Designing an antibody Fv against dephospho-CoA kinase

An arginine on a helix, flanked by small and hydrophobic side chains, marks this site on dephospho-CoA kinase from Hyphomicrobiales. No experiment stands behind these structures and outcomes; all are predictions.

Target: MKIIGLTGSIAMGKSTTASFFKQAGIPVFSADEAVQQLYKSNPTVSLIARIFPDVVENGRVNNQELSKILAKDHEKLQILEKTIHPLVRKKEQKFIEKARQQGKELVVLDIPLLFETKSESRVDSVVVVSAPPEIQKKRAMSRPNMSEEKFAILNNRQMSDEEKKERADFVIDTGKDLEDTRKQVLHVIKKLSKDPSLKN

Starting Fv: VH: EVQLVQSGGDLVQPGGSLRLSCAVSGFTLSRQAMTWVRQAPGRGLEWVSLIVGKNTTEYADSVKGRFTISRDNSKNTLYLQMNSLRVEDTAVYYCARYNVNTPGGLGLDYWGQGTLVTVSS VL: DIQMTQSPSALSASVGDRVTITCQASQDIYSRLNWYQQKPGKAPKLLIYDASTLHTGVPSRFSGGGSGTDFTFTISSLQPEDIATYYCHQYLGWTETFGQGTKVELK

Predicted structure:
Amino acid sequence: MKIIGLTGSIAMGKSTTASFFKQAGIPVFSADEAVQQLYKSNPTVSLIARIFPDVVENGRVNNQELSKILAKDHEKLQILEKTIHPLVRKKEQKFIEKARQQGKELVVLDIPLLFETKSESRVDSVVVVSAPPEIQKKRAMSRPNMSEEKFAILNNRQMSDEEKKERADFVIDTGKDLEDTRKQVLHVIKKLSKDPSLKN
Amino acid sequence: EVQLVQSGGDLVQPGGSLRLSCAVSGFTLSRQAMTWVRQAPGRGLEWVSLIVGKNTTEYADSVKGRFTISRDNSKNTLYLQMNSLRVEDTAVYYCARYNVNTPGGLGLDYWGQGTLVTVSS
Amino acid sequence: DIQMTQSPSALSASVGDRVTITCQASQDIYSRLNWYQQKPGKAPKLLIYDASTLHTGVPSRFSGGGSGTDFTFTISSLQPEDIATYYCHQYLGWTETFGQGTKVELK
């Protein structure tokens, strides 16, 4: 079984690309979705309540309140990430084991900060999602509460798109239409898969 | 300097009540995660209760319904109200603070000096 | 409740010896384990948090390891001032548990 690491800079179309892998029958693990699931239950809620008591409401972590705190304080972001990291890693390990037991040939780990966290060693192949900078900026600026200043800050916190593309095994260009993106996803699946039934 | 200064320990009869105090200095008690831990003579440590945020509390099963953790933020003081006391509640009681400012933390980094509660007829 | 089984309950060692204490959780607690030192008549002192991270000011001869259900605490070279009782402590959920303690004595 091959493990694909899917990554890309802000607003490059990673979520759309992940959905095309999923539609092709490839299991996809999203770290962000895993975190959202963890925020709804213990033990995560009890750990967060001790650190950030004001973000826990009705036995759940309130994402909006937590995001407000983290946007202002890098130190608190590090505290949160260290707190939840072991729980996220356990969910990821269970996901991979389940896929292996089901005889899957490919799985995707959706890892937004794959290079920045040096997560290349956990995957067999790296797929970078990219778009022309003009398209990236247009997509980012269409998001609620986004400004040119905020986009520049967020984009500068990540490894450059060019550096990511240089280190990738595959690059998926989302700068055209959705069908073009889907065809590129199917091409990557064909190159990494031995099972012809995954081909559409 | 962070300090936790305890008071209120006494000798009481079974069925009696007692309130322990833990006055803090060097940090703001409001919303700070705090705990009570007890130790019976010659025995190990036993977690008793915690308080986080405004009013979120939890208790060990052995004290639930009899003990109440609370705080007065204007006095920077943590309390443990102990009702329906039993002989097995005899212990040194410690207040302690969770370290919430260290990545991966939640160790109890500061402890009060301890106060003895004796429940005996 | 999560049970914490600490062993041994007591040990004797000489100055300079390597001392190892183990702690076993009744279920997966990830890395959510602390180690404390307690001397007679004193409050406990935090030594290690998050299974393996040394608390500020703690000598480097102390170390912790493990994850999941099995944890170790090690003193690489026992000093006279290390004579104390040591406790593990889990804090995964809303309720917390200490191990029974390990009394370390000088031989």
């Amino acid at each position: 079984m091959k493990i694909i690491g899917l990554t890309g800079s802000i607003a490059m179309g990673k979520s759309t690309t992940a959905s095309f892998f999923k539609q092709a029958g490839i299991p996809v693990f999203s770290a962000d979705e895993a975190v959202q699931q963890l925020y709804k239950s213990n033990p995560t809620v009890s750990l967060i309540a001790r650190i950030f008591p004001d973000v826990v409401e009705n036995g759940r972590v309130n994402n909006q309140e937590l995001s407000k705190i983290l946007a202002k304080d890098h130190e608190k972001l590090q505290i949160l990430e260290k707190t939840i990291h072991p729980l996220v890693r356990k969910k990821e390990q269970k996901f991979i084991e389940k896929a292996r037991q089901q005889g899957k040939e490919l799985v995707v780990l959706d890892i937004p900060l794959l290079f920045e966290t040096k997560s290349e060693s956990r995957v067999d192949s790296v797929v970078v999602v990219s778009a022309p900078p003009e398209i990236q900026k247009k997509r980012a600026m269409s998001r609620p509460n986004m400004s040119e200043e905020k986009f520049a800050i967020l984009n500068n916190r990540q490894m450059s798109d060019e550096e990511k593309k240089e280190r990738a095994d595959f690059v998926i260009d989302t700068g055209k239409d959705l069908e073009d993106t889907r065809k590129q996803v199917l091409h990557v699946i064909k190159k990494l898969s031995k099972d012809p039934s995954l081909k559409n | 300097e962070v300090q936790l200064v305890q008071s209120g320990g006494d000798l009481v009869q079974p069925g009696g009540s007692l309130r322990l105090s833990c006055a803090v200095s060097g940090f703001t008690l409001s919303r700070q995660a705090m705990t009570w831990v007890r130790q019976a003579p010659g025995r190990g440590l036993e977690w008793v209760s915690l308080i986080v945020g405004k009013n979120t509390t939890e208790y060990a099963d052995s004290v639930k319904g009899r003990f109440t953790i609370s705080r007065d933020n204007s006095k920077n003081t943590l309390y443990l109200q102990m009702n329906s006391l039993r002989v097995e509640d005899t212990a040194v009681y410690y207040c302690a603070r969770y370290n919430v400012n260290t990545p991966g933390g939640l160790g109890l980094d500061y402890w009060g000096q301890g106060t003895l509660v004796t429940v005996s007829s | 409740d999560i049970q914490m089984t600490q062993s041994p309950s007591a040990l004797s060692a000489s100055v300079g010896d390597r001392v190892t204490i183990t702690c076993q959780a009744s279920q997966d607690i990830y890395s959510r384990l602390n180690w404390y030192q307690q001397k007679p008549g004193k409050a406990p002192k935090l030594l290690i948090y998050d299974a393996s991270t040394l608390h500020t000011g703690v000598p480097s001869r102390f170390s912790g390891g493990g994850s999941g259900t099995d944890f170790t605490f090690t003193i690489s070279s026992l000093q006279p001032e290390d004579i104390a009782t040591y406790y593990c402590h889990q804090y995964l959920g809303w309720t917390e548990t200490f191990g029974q303690g390990t009394k370390v004595e000088l031989k």

Binder residues are labelled VH or VL, and all others belong to the target. Numbering is sequential along each chain. Each candidate is made from, and compared with, the best design so far, called the template.

Problem 1. How do VH Gly53Val, VH Gly104Tyr, VH Leu106Ile and VL Tyr30Phe together alter the interaction? Solution: The predicted interaction is greatly diminished. In the template, VH Leu106 packs against Arg50 and Ile51, VL Tyr30 covers Pro86, Leu87 and Lys90, and both glycines graze the target. The candidate has no reliable pose, so the cause is unclear.

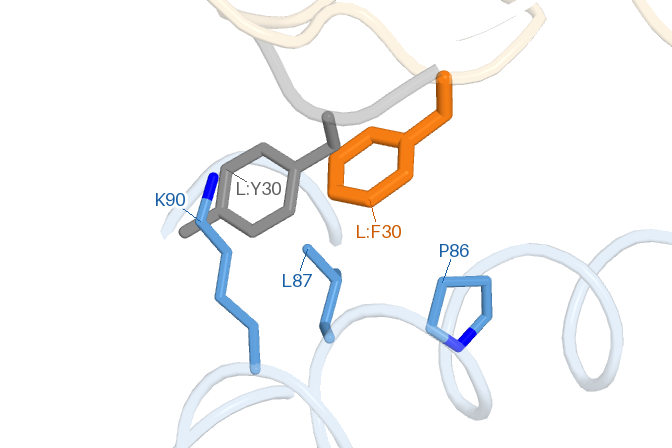
VL Tyr30Phe beside Pro86, Leu87 and Lys90, with the old side chain gray, the new one orange and target residues blue. The close-ups each come from a single predicted structure, whose polar contacts are dashed; the text follows the consensus of the predictions, so the two can differ.

Problem 2. Briefly: VH Leu106Tyr with VL Leu92Gly, and binding? Solution: Predicted binding is badly impaired. Glycine removes the side chain resting on Pro43, while tyrosine may crowd Arg50 and Ile51. Without a dependable pose, both explanations are guesses.

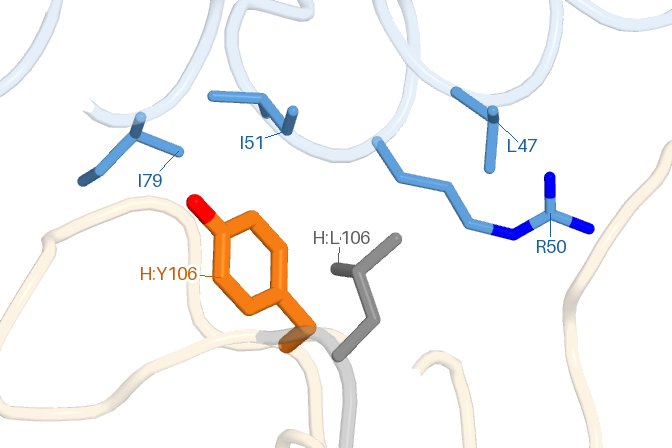
VH Leu106Tyr near Leu47, Arg50, Ile51 and Ile79.

Problem 3. If we make VH Gly104Pro, VH Leu106Asp, VL Asp28Ser and VL Gly93Lys, do we lose affinity? Solution: Yes, predicted affinity falls steeply, and the pose is uncertain. Serine cannot keep VL Asp28's salt bridge to Lys90, and lysine puts a positive charge where the VL Gly93 backbone bonds to Arg50. Either VH edit could also contribute.

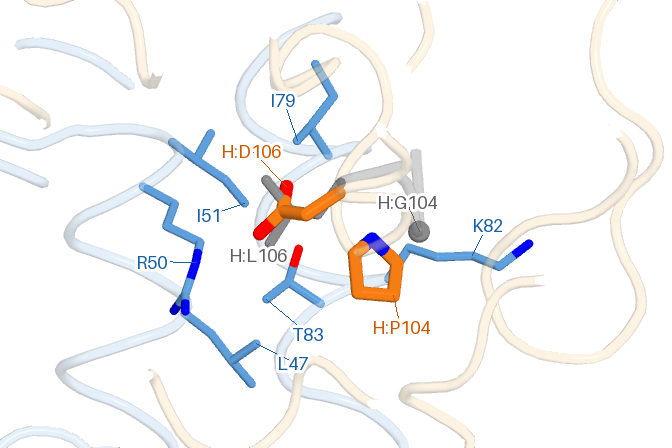
VH Leu106Asp and VH Gly104Pro, laid onto the template's pose, near Arg50, Ile51, Ile79 and Lys82.

Problem 4. If you tried VH Gly53Met, VH Tyr98Gln, VH Thr102Lys and VL Tyr30Ile, what would you anticipate? Solution: A decline in predicted binding. Two aromatic rings go, one from Arg50 and one from the Pro86, Leu87 and Lys90 patch. Losing these broad surfaces may matter, but no trustworthy pose confirms it.

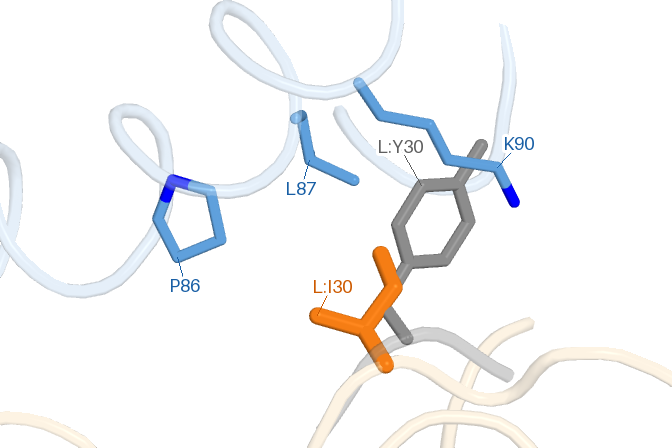
VL Tyr30Ile beside Pro86, Leu87 and Lys90.

Problem 5. Should VH Leu50Thr and VL Asp50Glu go into affinity maturation? Solution: No; the pair is predicted to undermine binding. The original residues only brush Arg50 and Lys82, respectively, and the candidate's placement is unreliable, so contacts do not explain the loss.

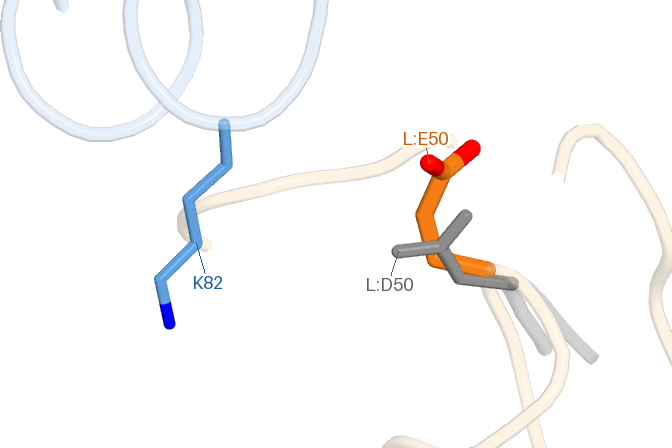
VL Asp50Glu near Lys82.

Problem 6. After VL Arg32Ser, does the binder attach better? Solution: Yes, it is predicted to, and this candidate becomes the template. The arginine lay against Leu47 and Thr83 and hydrogen-bonded to the Thr83 backbone; serine merely grazes Leu47. Elsewhere, VH Lys54 gains a salt bridge to Glu57, VH Val52 shifts from Arg50 to Pro53, and VH Pro103 loosens from Ile79 and Lys82. Perhaps a positive charge suits this largely nonpolar patch poorly.

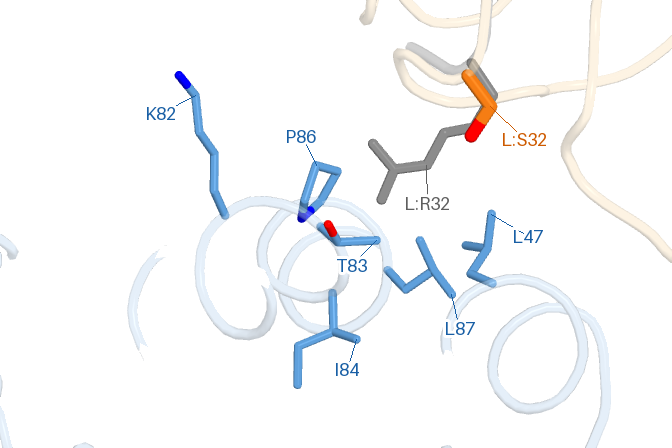
VL Arg32Ser near Leu47, Lys82, Thr83, Pro86 and Leu87.

Problem 7. How do VH Lys54Arg and VL Tyr30Ser alter the interaction? Solution: The predicted interaction is much weaker, with no dependable pose. Arginine could still pair with Glu57, whereas serine is too small to cover Pro86, Leu87 and Lys90. The lost ring is the likelier cause, though it is not tested alone.

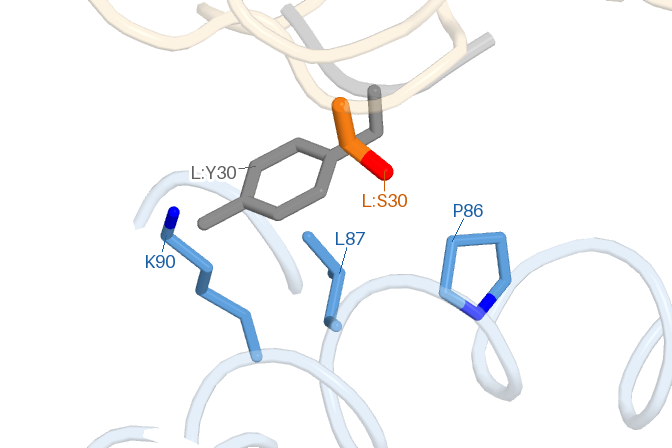
VL Tyr30Ser beside Pro86, Leu87 and Lys90.

Problem 8. Briefly: VH Leu106Glu with VL Ser32Arg, and binding? Solution: Predicted binding is severely impaired. The candidate restores the less favored arginine near Leu47 and brings a carboxylate beside hydrophobic Ile51. Both may cost something, but the pose is too uncertain to tell.

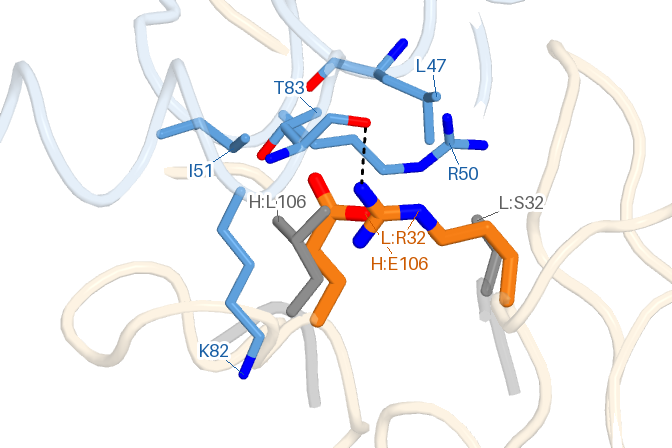
VH Leu106Glu and VL Ser32Arg near Leu47, Arg50, Ile51 and Thr83.

Problem 9. If we make VH Gly53Asn and VH Leu106Asp, do we lose affinity? Solution: Yes, predicted affinity drops sharply, and no reliable pose emerges. Asparagine may not fit where glycine skims Pro53 and Val56. Aspartate might be expected to pair with Arg50, but burying its charge beside Ile51 could outweigh that.

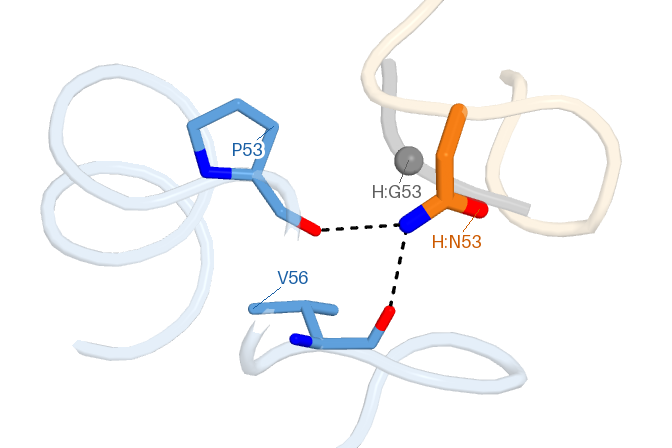
VH Gly53Asn near Pro53 and Val56.

Problem 10. What would you anticipate from VH Pro103Asn with VL Tyr30Phe? Solution: An improvement in predicted binding, so both edits enter the template. Phenylalanine keeps the packing on Pro86, Leu87 and Lys90, suggesting the hydroxyl is dispensable. Asparagine, like proline, only brushes Lys82. VH Thr56 settles against Val56 and VL Glu96 against Arg50, while VH Lys54 loses its salt bridge and VH Arg31 its packing on Asp54. Neither edit can be credited alone.

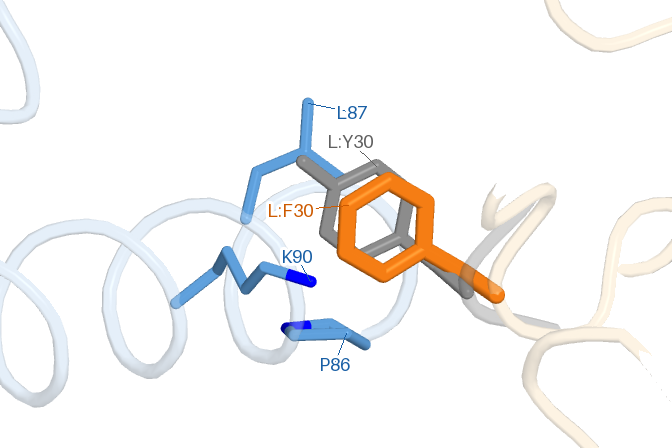
VL Tyr30Phe beside Pro86, Leu87 and Lys90.

Problem 11. Should VH Leu50Gln go into affinity maturation? Solution: No; it lowers predicted binding. Both side chains scarcely reach Arg50, but VH Thr56 loses its hold on Val56 and the Asn58 backbone, and VL Glu96 packs less closely on Arg50. The leucine may support its neighbors in a way polar replacements cannot.

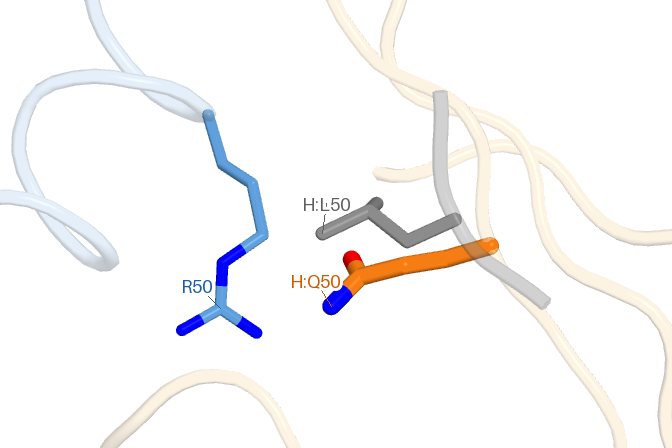
VH Leu50Gln near Arg50.

Problem 12. After VH Thr56Val and VL Ser32Gly, does the binder attach better? Solution: No, it is predicted to attach far less well. Valine has threonine's shape but no hydroxyl, and the hydrogen bonds to the Asn58 and Gly59 backbone vanish, along with close packing on Val56. Glycine gives up a faint contact with Leu47. The lost bonds are a plausible cause, though the edits are not separated.

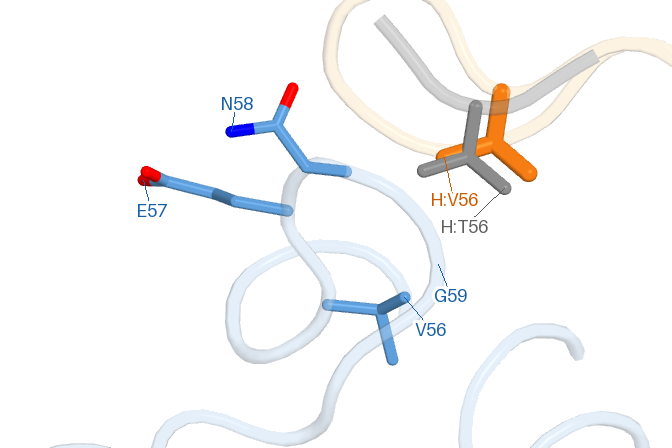
VH Thr56Val beside Val56, Glu57, Asn58 and Gly59.

Problem 13. How do VH Ser30His, VH Gln32Ala, VL Ser32Tyr and VL Thr53Asn alter the interaction? Solution: The predicted interaction is enhanced, and all four are carried forward. Tyrosine spreads across Leu47, Thr83, Pro86 and Leu87 and hydrogen-bonds to the Thr83 backbone, filling the space without arginine's charge. Histidine bonds to Asp54, and the VH Gly105 backbone now bonds to Thr83. The alanine only grazes Pro53, and the asparagine makes no lasting contact. Tyrosine and histidine look most useful, but neither is isolated.

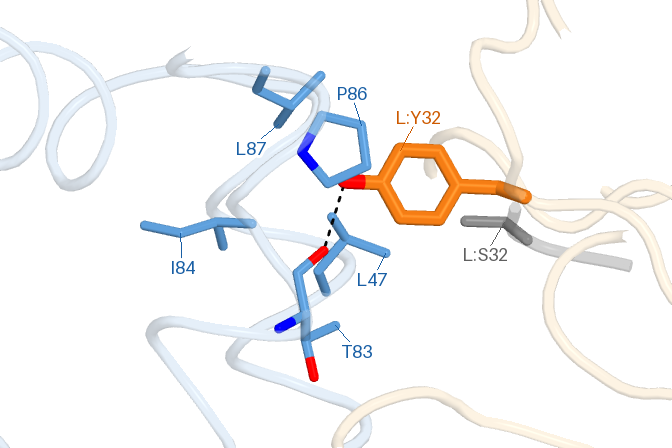
VL Ser32Tyr beside Leu47, Thr83, Ile84, Pro86 and Leu87.

Problem 14. Briefly: VH Leu106Ala and binding? Solution: Essentially no predicted effect, and the template keeps leucine. Alanine gives up most contact with Arg50 and Ile51, while VH Tyr98 gains a hydrogen bond to Arg50 and VL Glu96 packs against it, perhaps compensating. Lost leucine packing alone therefore seems a poor explanation for the earlier declines.

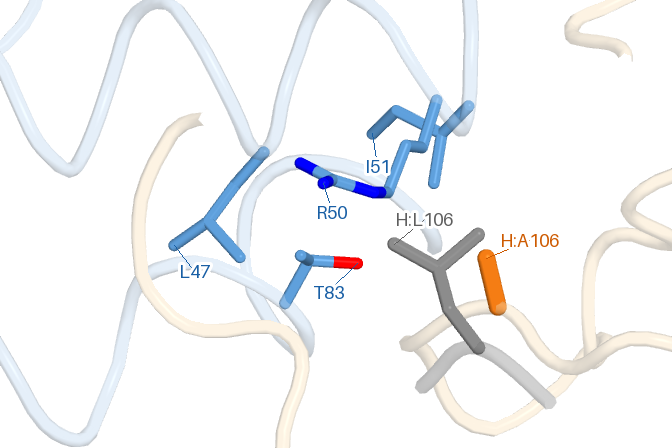
VH Leu106Ala near Leu47, Arg50, Ile51 and Thr83.

Problem 15. If we make VH Asn101Ser and VL Glu96Leu, do we lose affinity? Solution: Yes, predicted affinity falls. Leucine cannot form glutamate's salt bridge to Arg50, and VL Tyr91 also loses its packing there. Serine, like asparagine, only skims Ile79, so the missing charge is the likelier cause.

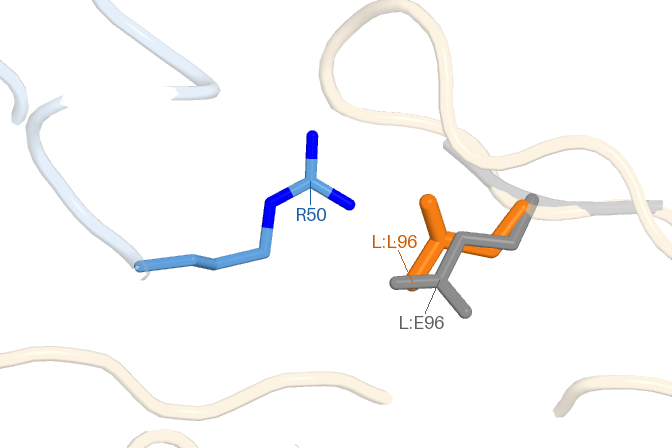
VL Glu96Leu beside Arg50.

The best design is candidate 13, with a confidently modelled interface and far better predicted binding than the start. It carries VH Ser30His, VH Gln32Ala, VH Pro103Asn, VL Tyr30Phe, VL Arg32Tyr and VL Thr53Asn.

Final Fv: VH: EVQLVQSGGDLVQPGGSLRLSCAVSGFTLHRAAMTWVRQAPGRGLEWVSLIVGKNTTEYADSVKGRFTISRDNSKNTLYLQMNSLRVEDTAVYYCARYNVNTNGGLGLDYWGQGTLVTVSS VL: DIQMTQSPSALSASVGDRVTITCQASQDIFSYLNWYQQKPGKAPKLLIYDASNLHTGVPSRFSGGGSGTDFTFTISSLQPEDIATYYCHQYLGWTETFGQGTKVELK

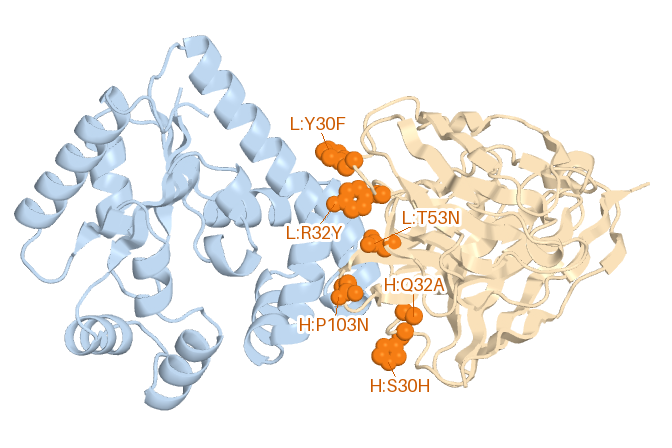
The final complex, target pale blue and binder pale orange, with side chains that differ from the start as orange spheres.

The predictions favor surrounding Arg50 with an acid at VL 96, aromatic rings at VH 98 and VL 91, and the backbone of VL Gly93. They favor uncharged aromatics at VL 30 and VL 32 over the patch formed by Leu47, Thr83, Pro86 and Leu87. At the edges, the best model uses the VH Thr56 hydroxyl for the Asn58 and Gly59 backbone, VH His30 and VH Arg31 for Asp54, VL Asp28 for Lys90, and VL Trp94 for Asn42 and the adjoining helix. VH 106 accepts leucine or alanine.

The predictions disfavor arginine at VL 32 and glutamine in place of VH Leu50. Acids or tyrosine at VH 106, nonaromatic residues at VL 30 and replacements for VH Gly53 or VH Gly104 also look best avoided, though these appear only alongside other edits.